Fitting a minibinder to the helices of a RiboL-PSP-HEPN protein

A helical surface that mixes greasy side chains with acidic and basic ones poses an awkward chemical problem. A binder must cover the nonpolar patches while leaving each nearby charge either a partner or access to water. Here that surface belongs to a bacterial RiboL-PSP-HEPN domain-containing protein, and the binder is a 92-residue minibinder. Every structure and effect described is computed, and none rests on a binding measurement.

Target sequence: MSENDKFRELFQRYICLKRICENARERVSNPGDKYAQKIEIPLSGKKAVNRKREVAKYFDALYFKIDELFFLDIVAHFEQIVFNEINNASGQLKGIVKERYRKPAPFNKIVASFVKDEEDIYSLKNVYNLLENHIPKSLSEQLSAIIEHRNFIAHGGRIGKQSNNSVENTVTILSEILRRI

Starting binder sequence: MSERERARELAERFARYLREKGYDAVAFVREFPGSPPLPRLNAPYGKVSASNKKRLLNINVLASGEAVVNIGDRTVKVEKLDERELEAILRR

Co-folded model of the target and the binder:
Amino acid sequence: MSENDKFRELFQRYICLKRICENARERVSNPGDKYAQKIEIPLSGKKAVNRKREVAKYFDALYFKIDELFFLDIVAHFEQIVFNEINNASGQLKGIVKERYRKPAPFNKIVASFVKDEEDIYSLKNVYNLLENHIPKSLSEQLSAIIEHRNFIAHGGRIGKQSNNSVENTVTILSEILRRI
Amino acid sequence: MSERERARELAERFARYLREKGYDAVAFVREFPGSPPLPRLNAPYGKVSASNKKRLLNINVLASGEAVVNIGDRTVKVEKLDERELEAILRR
Repeated sequence: MSENDKFRELFQRYICLKRICENARERVSNPGDKYAQKIEIPLSGKKAVNRKREVAKYFDALYFKIDELFFLDIVAHFEQIVFNEINNASGQLKGIVKERYRKPAPFNKIVASFVKDEEDIYSLKNVYNLLENHIPKSLSEQLSAIIEHRNFIAHGGRIGKQSNNSVENTVTILSEILRRI
Repeated sequence: MSERERARELAERFARYLREKGYDAVAFVREFPGSPPLPRLNAPYGKVSASNKKRLLNINVLASGEAVVNIGDRTVKVEKLDERELEAILRR
């Protein structure tokens, strides 16, 4: 997967943004910095001690949100790749059935009902079920944790399970899974 | 020996150690740029992905031996990872 340009682009963009934010945090922490005056961060304290704490709090929240957004983008790209493979396999199957199984009307409709797309095949749960026995156990368990974390973010923490998966670990795990299948 | 080859060798070494400790583990080389907490932006990383019935573990290791170990909710930075330090991390 070293040649998956989209995963590489997303991760490089993530790293670039994190570095820009870190530089901004350093400058905004200095109350005399003119660059800091142009970054409109809601601060409540005016003293240097309070300012440093307020800036750290704001940037920690910002880093957390950046991590969530890039994590979601990376998972969405993985979904797109796998759903395209599911779509291709489904189309090939429909073609084979149409060419090999012939019934005159009206009974030819039975063939169509067997090859209809199921909406449920386009889900991360189905992706996990398809892949879990075709990749090493450690990678399938990492994939499960990634899916649970994505559900946690998507549903405001009501379902799924928050994990310590970094954006870096996520992109490398998903890239390696795709390389193996 | 290149940095990439050395990083792969370290990852394979630690994956073998983890398998001896009962983990399901795989090693590979990460092609993407590094990120915090590892300081080298464009250096190749050896990666270990491992699991057992209780927890997940990831290792990112540079050719120098500098590594970051993620285990459960913990992140441990190590200047030069070896099996003794990895054993200590596993026991916590």

The binder lays a β-sheet across the target's helices near Ser138, Gln142 and Thr172, while a long loop reaches toward the target's Phe7, Arg8 and Ile15. Each variant is made from the running best and compared with it. Edited residues always belong to the binder, and the residues they touch to the target.

K47Q/S49G alters the second strand, where Lys47 forms a salt bridge with Glu168, hydrogen-bonds to Asn169 and rests against Thr172, and the backbone of Ser49 hydrogen-bonds to Ser138. Predicted binding is far weaker. The variant finds no reliable placement on the target. Glycine may loosen the strand just as glutamine removes the charge pair, but the two effects cannot be separated.

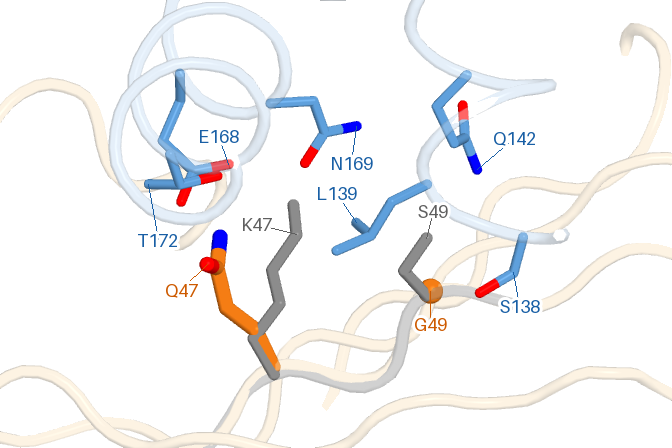
K47Q/S49G overlaid on the earlier pose near target Ser138, Glu168 and Thr172, with old side chains gray, new ones orange and target residues blue. Only one of the repeated predictions is pictured each time, with dashes for its possible hydrogen bonds; some don't hold up in repeat predictions, and the text doesn't count them.

L41F/K47V replaces the same lysine along with Leu41, a loop residue lying against Ile15. The pair is predicted to strengthen binding and becomes the running best. Phe41 stays on Ile15, and Val47 keeps only the Thr172 contact, while the binder's Asn58 and Asn70 let go of target Asn169. The lysine's salt bridge is evidently dispensable. Valine favors strands and phenylalanine offers more nonpolar surface, so either could account for the gain.

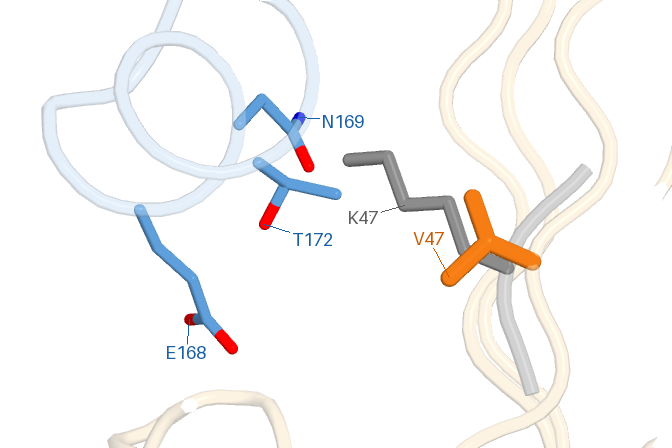
K47V beside target Glu168, Asn169 and Thr172.

A25Q/R30S changes Ala25, which only grazes Ser138 from the first strand, and Arg30, a loop residue that pairs with Glu168 and hydrogen-bonds to Thr172. Predicted binding is about the same, so the running best stands. Gln25 remains peripheral, and Ser30 merely brushes Thr172. Exposed salt bridges often gain little over hydration, which may be why this one is hardly missed.

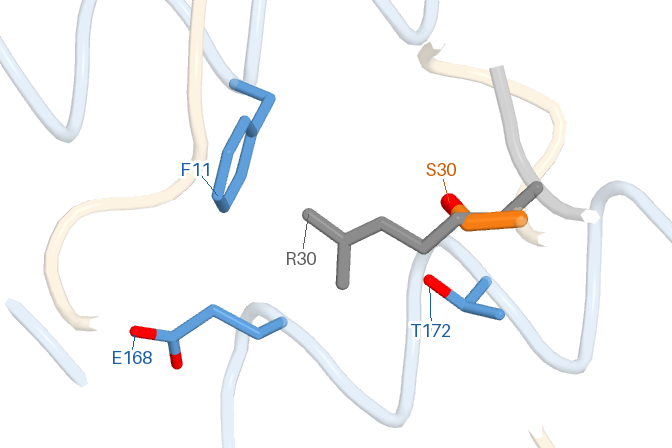
R30S near target Phe11, Glu168 and Thr172.

In D24W/E31Y, aromatic rings replace Asp24, which sits against Lys137 on the first strand, and Glu31, whose backbone hydrogen-bonds to Arg8. The edits are expected to reduce affinity sharply. No dependable complex emerges. Added bulk or the loss of two acids near basic target residues could be responsible.

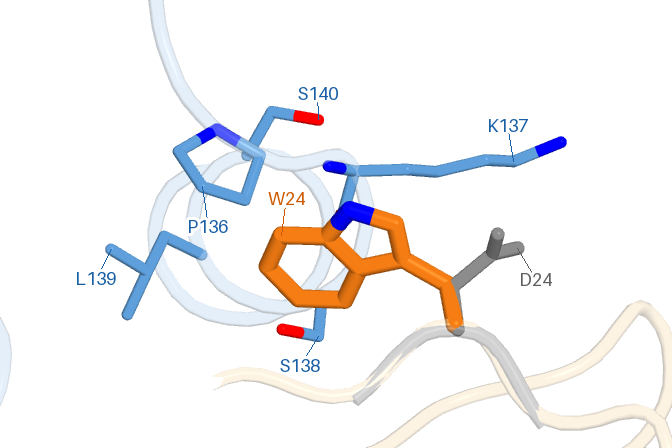
D24W overlaid on the earlier pose near target Pro136, Lys137 and Ser138.

V26T/R30Q revisits Arg30 and puts a hydroxyl on Val26, which covers Pro136 and Leu139 from the first strand. Expected affinity hardly moves. Thr26 keeps Pro136 and trades Leu139 for a hydrogen bond to Ser138, while Gln30 gives up Glu168 and bonds to Ser175. These look like even exchanges, and neither edit is kept.

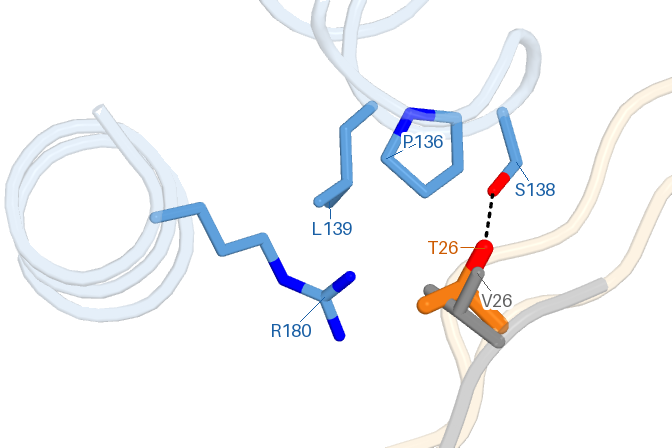
V26T among target Pro136, Ser138 and Leu139.

F32S/F41M removes two rings from the loop: Phe32, lying against Phe7, Arg8 and Ser175, and Phe41, on Ile15. The variant is level with the running best by the score and is set aside. Ser32 bonds to Arg8 through its backbone, and Met41 only skims Arg8 and Gln12. The loop seems to compensate by resettling, as the binder's Leu38 meets target Phe11 and its Pro33 and Asn42 gain hydrogen bonds.

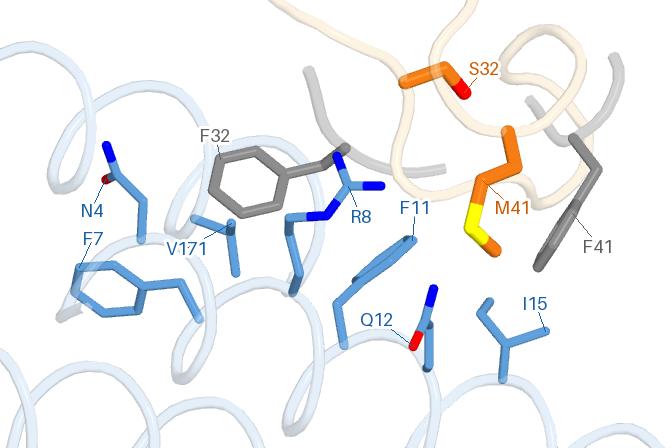
F32S/F41M near target Phe7, Arg8, Gln12 and Ile15.

S49V/N60R changes Ser49, with its backbone bond to Ser138, and Asn60, which lies just within reach of Asn169 on the third strand. This is predicted to weaken binding. Val49 keeps the backbone bond and adds contact with Leu139 and Gln142, and Arg60 forms a salt bridge with Glu168. However, the binder's Ser51 and Asn58 lose their contacts with target Glu141 and Gln142, so the sheet may be seated less well.

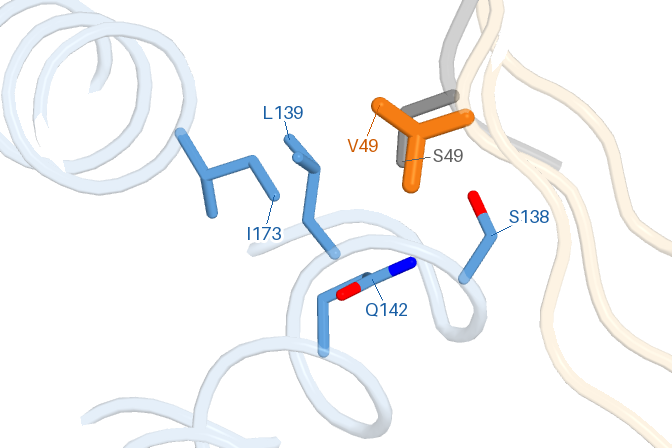
S49V among target Ser138, Leu139, Gln142 and Ile173.

P36E/P37E swaps out two loop prolines, neither of which touches the target consistently. Predicted binding is stronger, and both glutamates join the running best. Glu36 pairs with Lys18, hydrogen-bonds to Tyr14 and lies along Ile15. Both new residues bond to Glu168 through their backbones, and the binder's Glu31 gains a salt bridge with target Arg179. Proline lacks an amide hydrogen, so replacing it plausibly gives Glu168 donors that were missing. That may outweigh having the charge of Glu37 close to the same acid, though neither edit is tested alone.

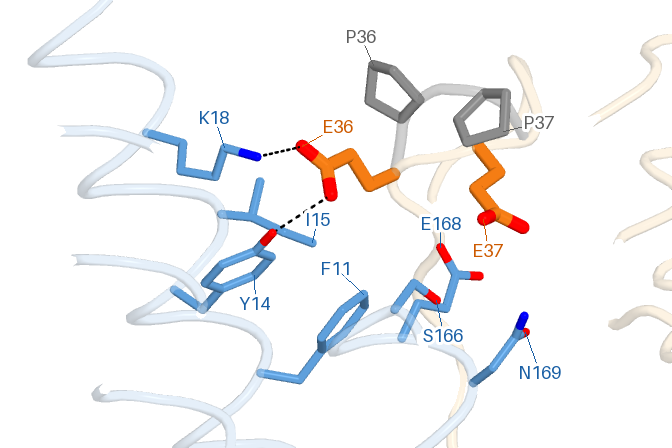
P36E/P37E beside target Tyr14, Ile15, Lys18 and Glu168.

S49V/D73N again replaces the serine that bonds to Ser138, now together with Asp73, a loop residue on the fringe of Asn164. No real change in affinity is predicted. Val49 makes the same contacts as before and Asn73 gains a backbone bond to Asn164, but the bridge from binder Glu31 to target Arg179 is lost. Valine appears to be tolerated without helping, and the running best stays.

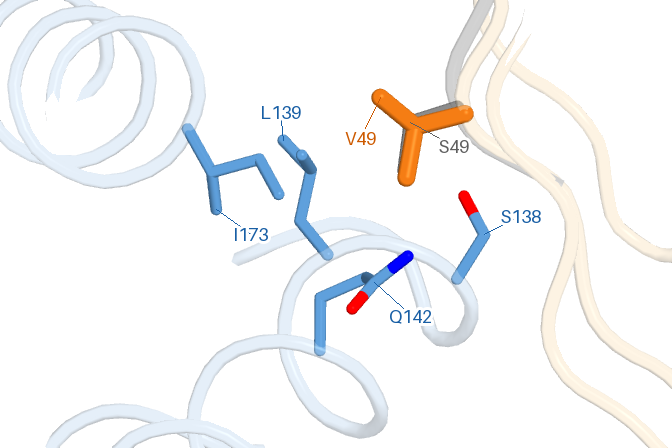
S49V facing target Ser138, Leu139 and Gln142.

R30S/F41T shortens Arg30, which now touches only Thr172, and Phe41, which spans Ile15 and Arg19. Predicted binding is essentially unchanged, and the variant is dropped. Ser30 is scarcely in contact and Thr41 has no lasting partner, while the binder's Phe32 picks up target Thr172 and Ser175. Neither long side chain seems essential, perhaps because the loop can adjust.

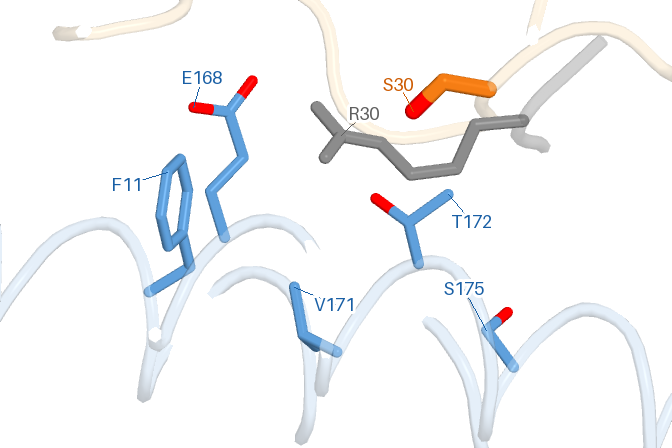
R30S near target Glu168, Thr172 and Ser175.

S49V/N60R returns on the glutamate-bearing running best, where Ser49 still bonds to Ser138 and Asn60 hydrogen-bonds to Asn169. It is inferior by the score. Val49 now reaches Ile173 too, and Arg60 again pairs with Glu168, but the binder's Glu37 loses its hold on that residue. Since S49V was neutral alongside D73N, suspicion falls on the arginine, which may crowd this region in both backgrounds.

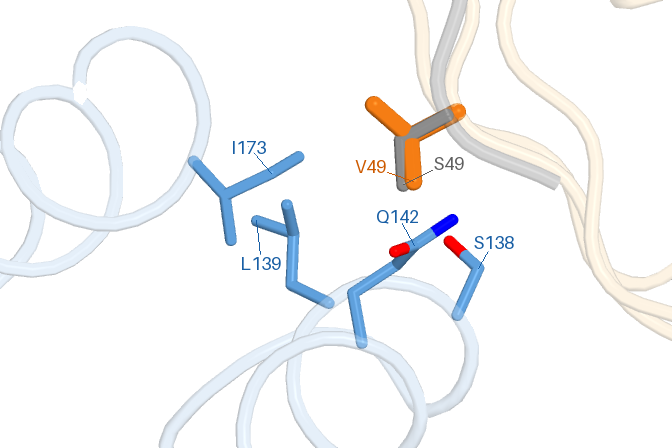
S49V with target Ser138, Leu139, Gln142 and Ile173.

F32S/D73R takes the ring away from Phe7, Arg8 and Val171 and reverses the charge of Asp73, at the edge of Asn164. Affinity is expected to fall. Ser32 makes only slight contact with Arg8, Arg73 finds no firm partner, and the binder's Glu31 and Ser35 release target Arg179 and Glu168. F32S was tolerated earlier alongside F41M, so the cost may come from disturbing the loop's newer contacts, or from Arg73.

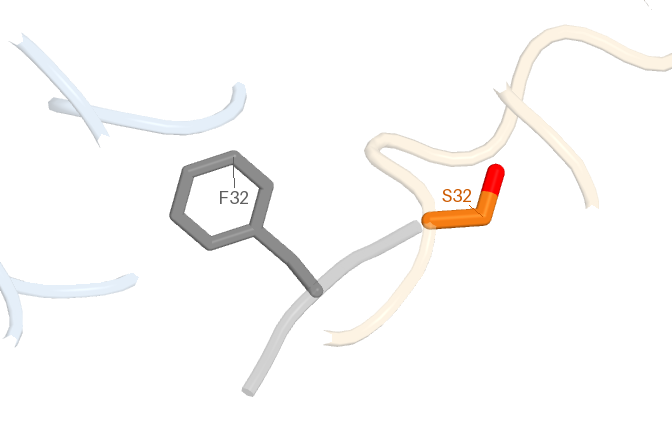
F32S with the earlier binder overlaid on the variant's pose, where no target residue is near enough to draw.

S49V/L56K combines the edit opposite Ser138 with one at Leu56, which lies across Glu141 and Gln142 on the third strand. The two designs are comparable by the score, and the running best remains. Val49 fills the same niche, while Lys56 touches Glu141 without forming a salt bridge. The binder's Asp24 gains hydrogen bonds to target Lys137 and Ser138, perhaps offsetting losses at Arg179 and Asn169.

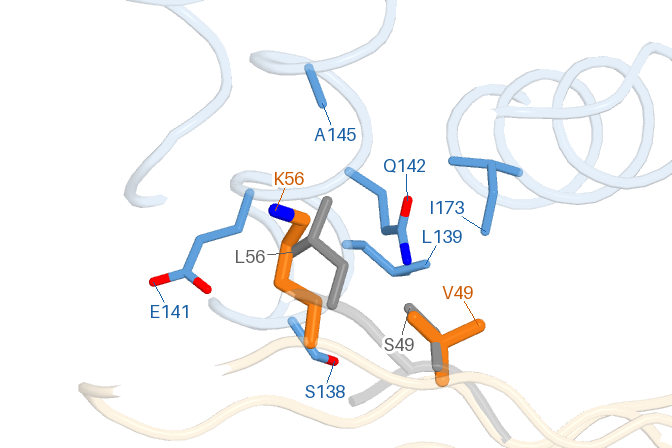
S49V/L56K near target Ser138, Leu139, Glu141 and Gln142.

S51T/R74L enlarges Ser51, which meets Ser138 and Glu141 on the second strand, and replaces Arg74, which has no regular partner on the fifth. Predicted binding stays much as it was, so neither edit is carried forward. Thr51 adds contact with Lys137 and a hydrogen bond to Glu141, and Leu74 stays clear of the target. The new bond may simply replace one to water.

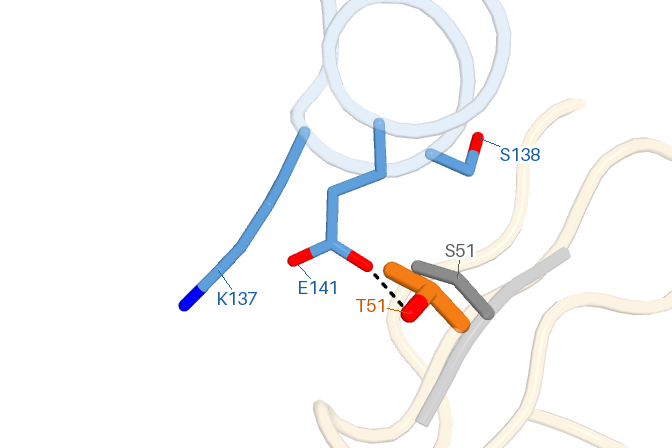
S51T beside target Lys137, Ser138 and Glu141.

D24Y/E36Q changes Asp24, against Lys137, and Glu36, which engages Tyr14, Ile15, Lys18 and Glu168. The variant is far inferior by the score. Its position on the target cannot be modelled with confidence. Glutamine cannot form the Lys18 salt bridge, but an aromatic residue at binder position 24 also featured in an earlier collapse, so either edit could be the cause.

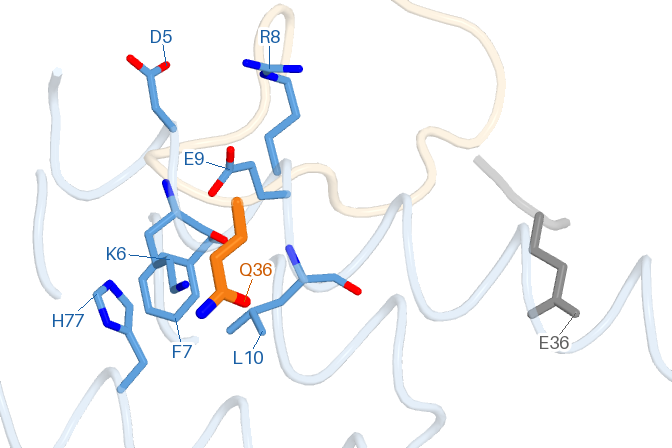
E36Q overlaid on the earlier pose, with target Lys6, Phe7, Arg8 and Glu9 among the residues drawn.

E36L/S49R replaces that same Lys18-bound glutamate and the serine bonded to Ser138. The pair is predicted to weaken binding greatly. Again there is no trustworthy complex to inspect. Leucine would leave Lys18 and Tyr14 without their polar partner, and arginine may be too large for a niche that accepts valine.

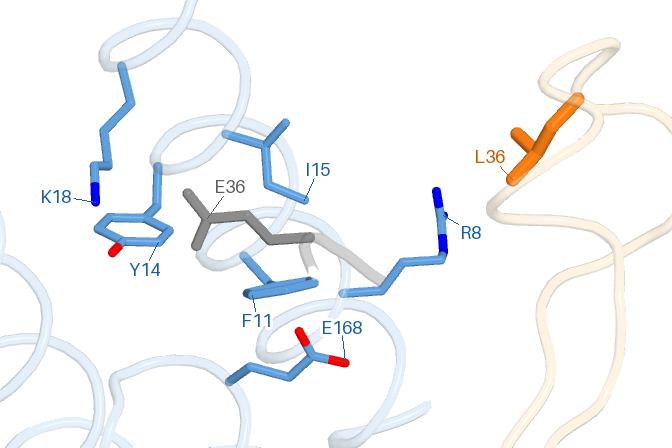
E36L overlaid on the earlier pose near target Tyr14, Ile15, Lys18 and Glu168.

The best design overall carries P36E/P37E/L41F/K47V. Its interface is modelled with confidence, and its predicted binding is far stronger than that of the starting design.

Final binder sequence: MSERERARELAERFARYLREKGYDAVAFVREFPGSEELPRFNAPYGVVSASNKKRLLNINVLASGEAVVNIGDRTVKVEKLDERELEAILRR

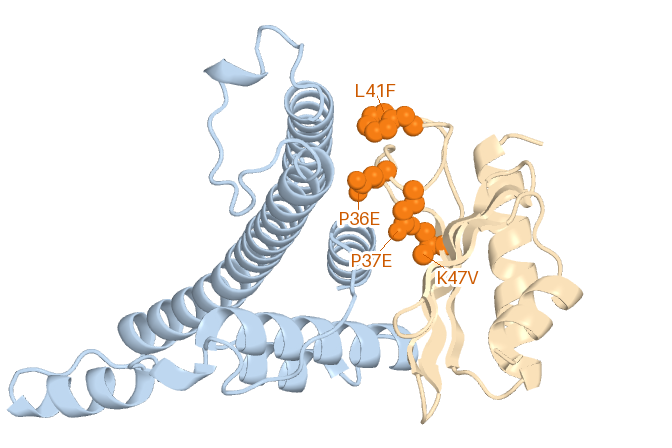
The final complex, with the target pale blue, the binder pale orange and the side chains changed from the start as orange spheres.

For this target, the predictions favor a binder loop that offers backbone donors at positions 36 and 37 to target Glu168, with a glutamate at 36 reaching Lys18 and Tyr14. On the sheet, they favor valine at 47 over target Thr172, serine or valine at 49 opposite Ser138, and a compact polar residue such as Asn60 beside Asn169. The binder's Phe32 and Phe41 cover nonpolar patches near target Phe7 and Ile15, although each can be replaced in some settings. Binder positions 26, 30, 51 and 56 accept the polar substitutions tried, with no predicted gain.

The predictions argue against aromatic residues at binder position 24, glycine or arginine at 49, arginine at 60 and loss of the acid at 36, with the caution that each was seen only alongside another edit. They also give little reason to add a salt bridge or hydrogen bond for its own sake, particularly where it displaces contacts the loop or sheet already makes.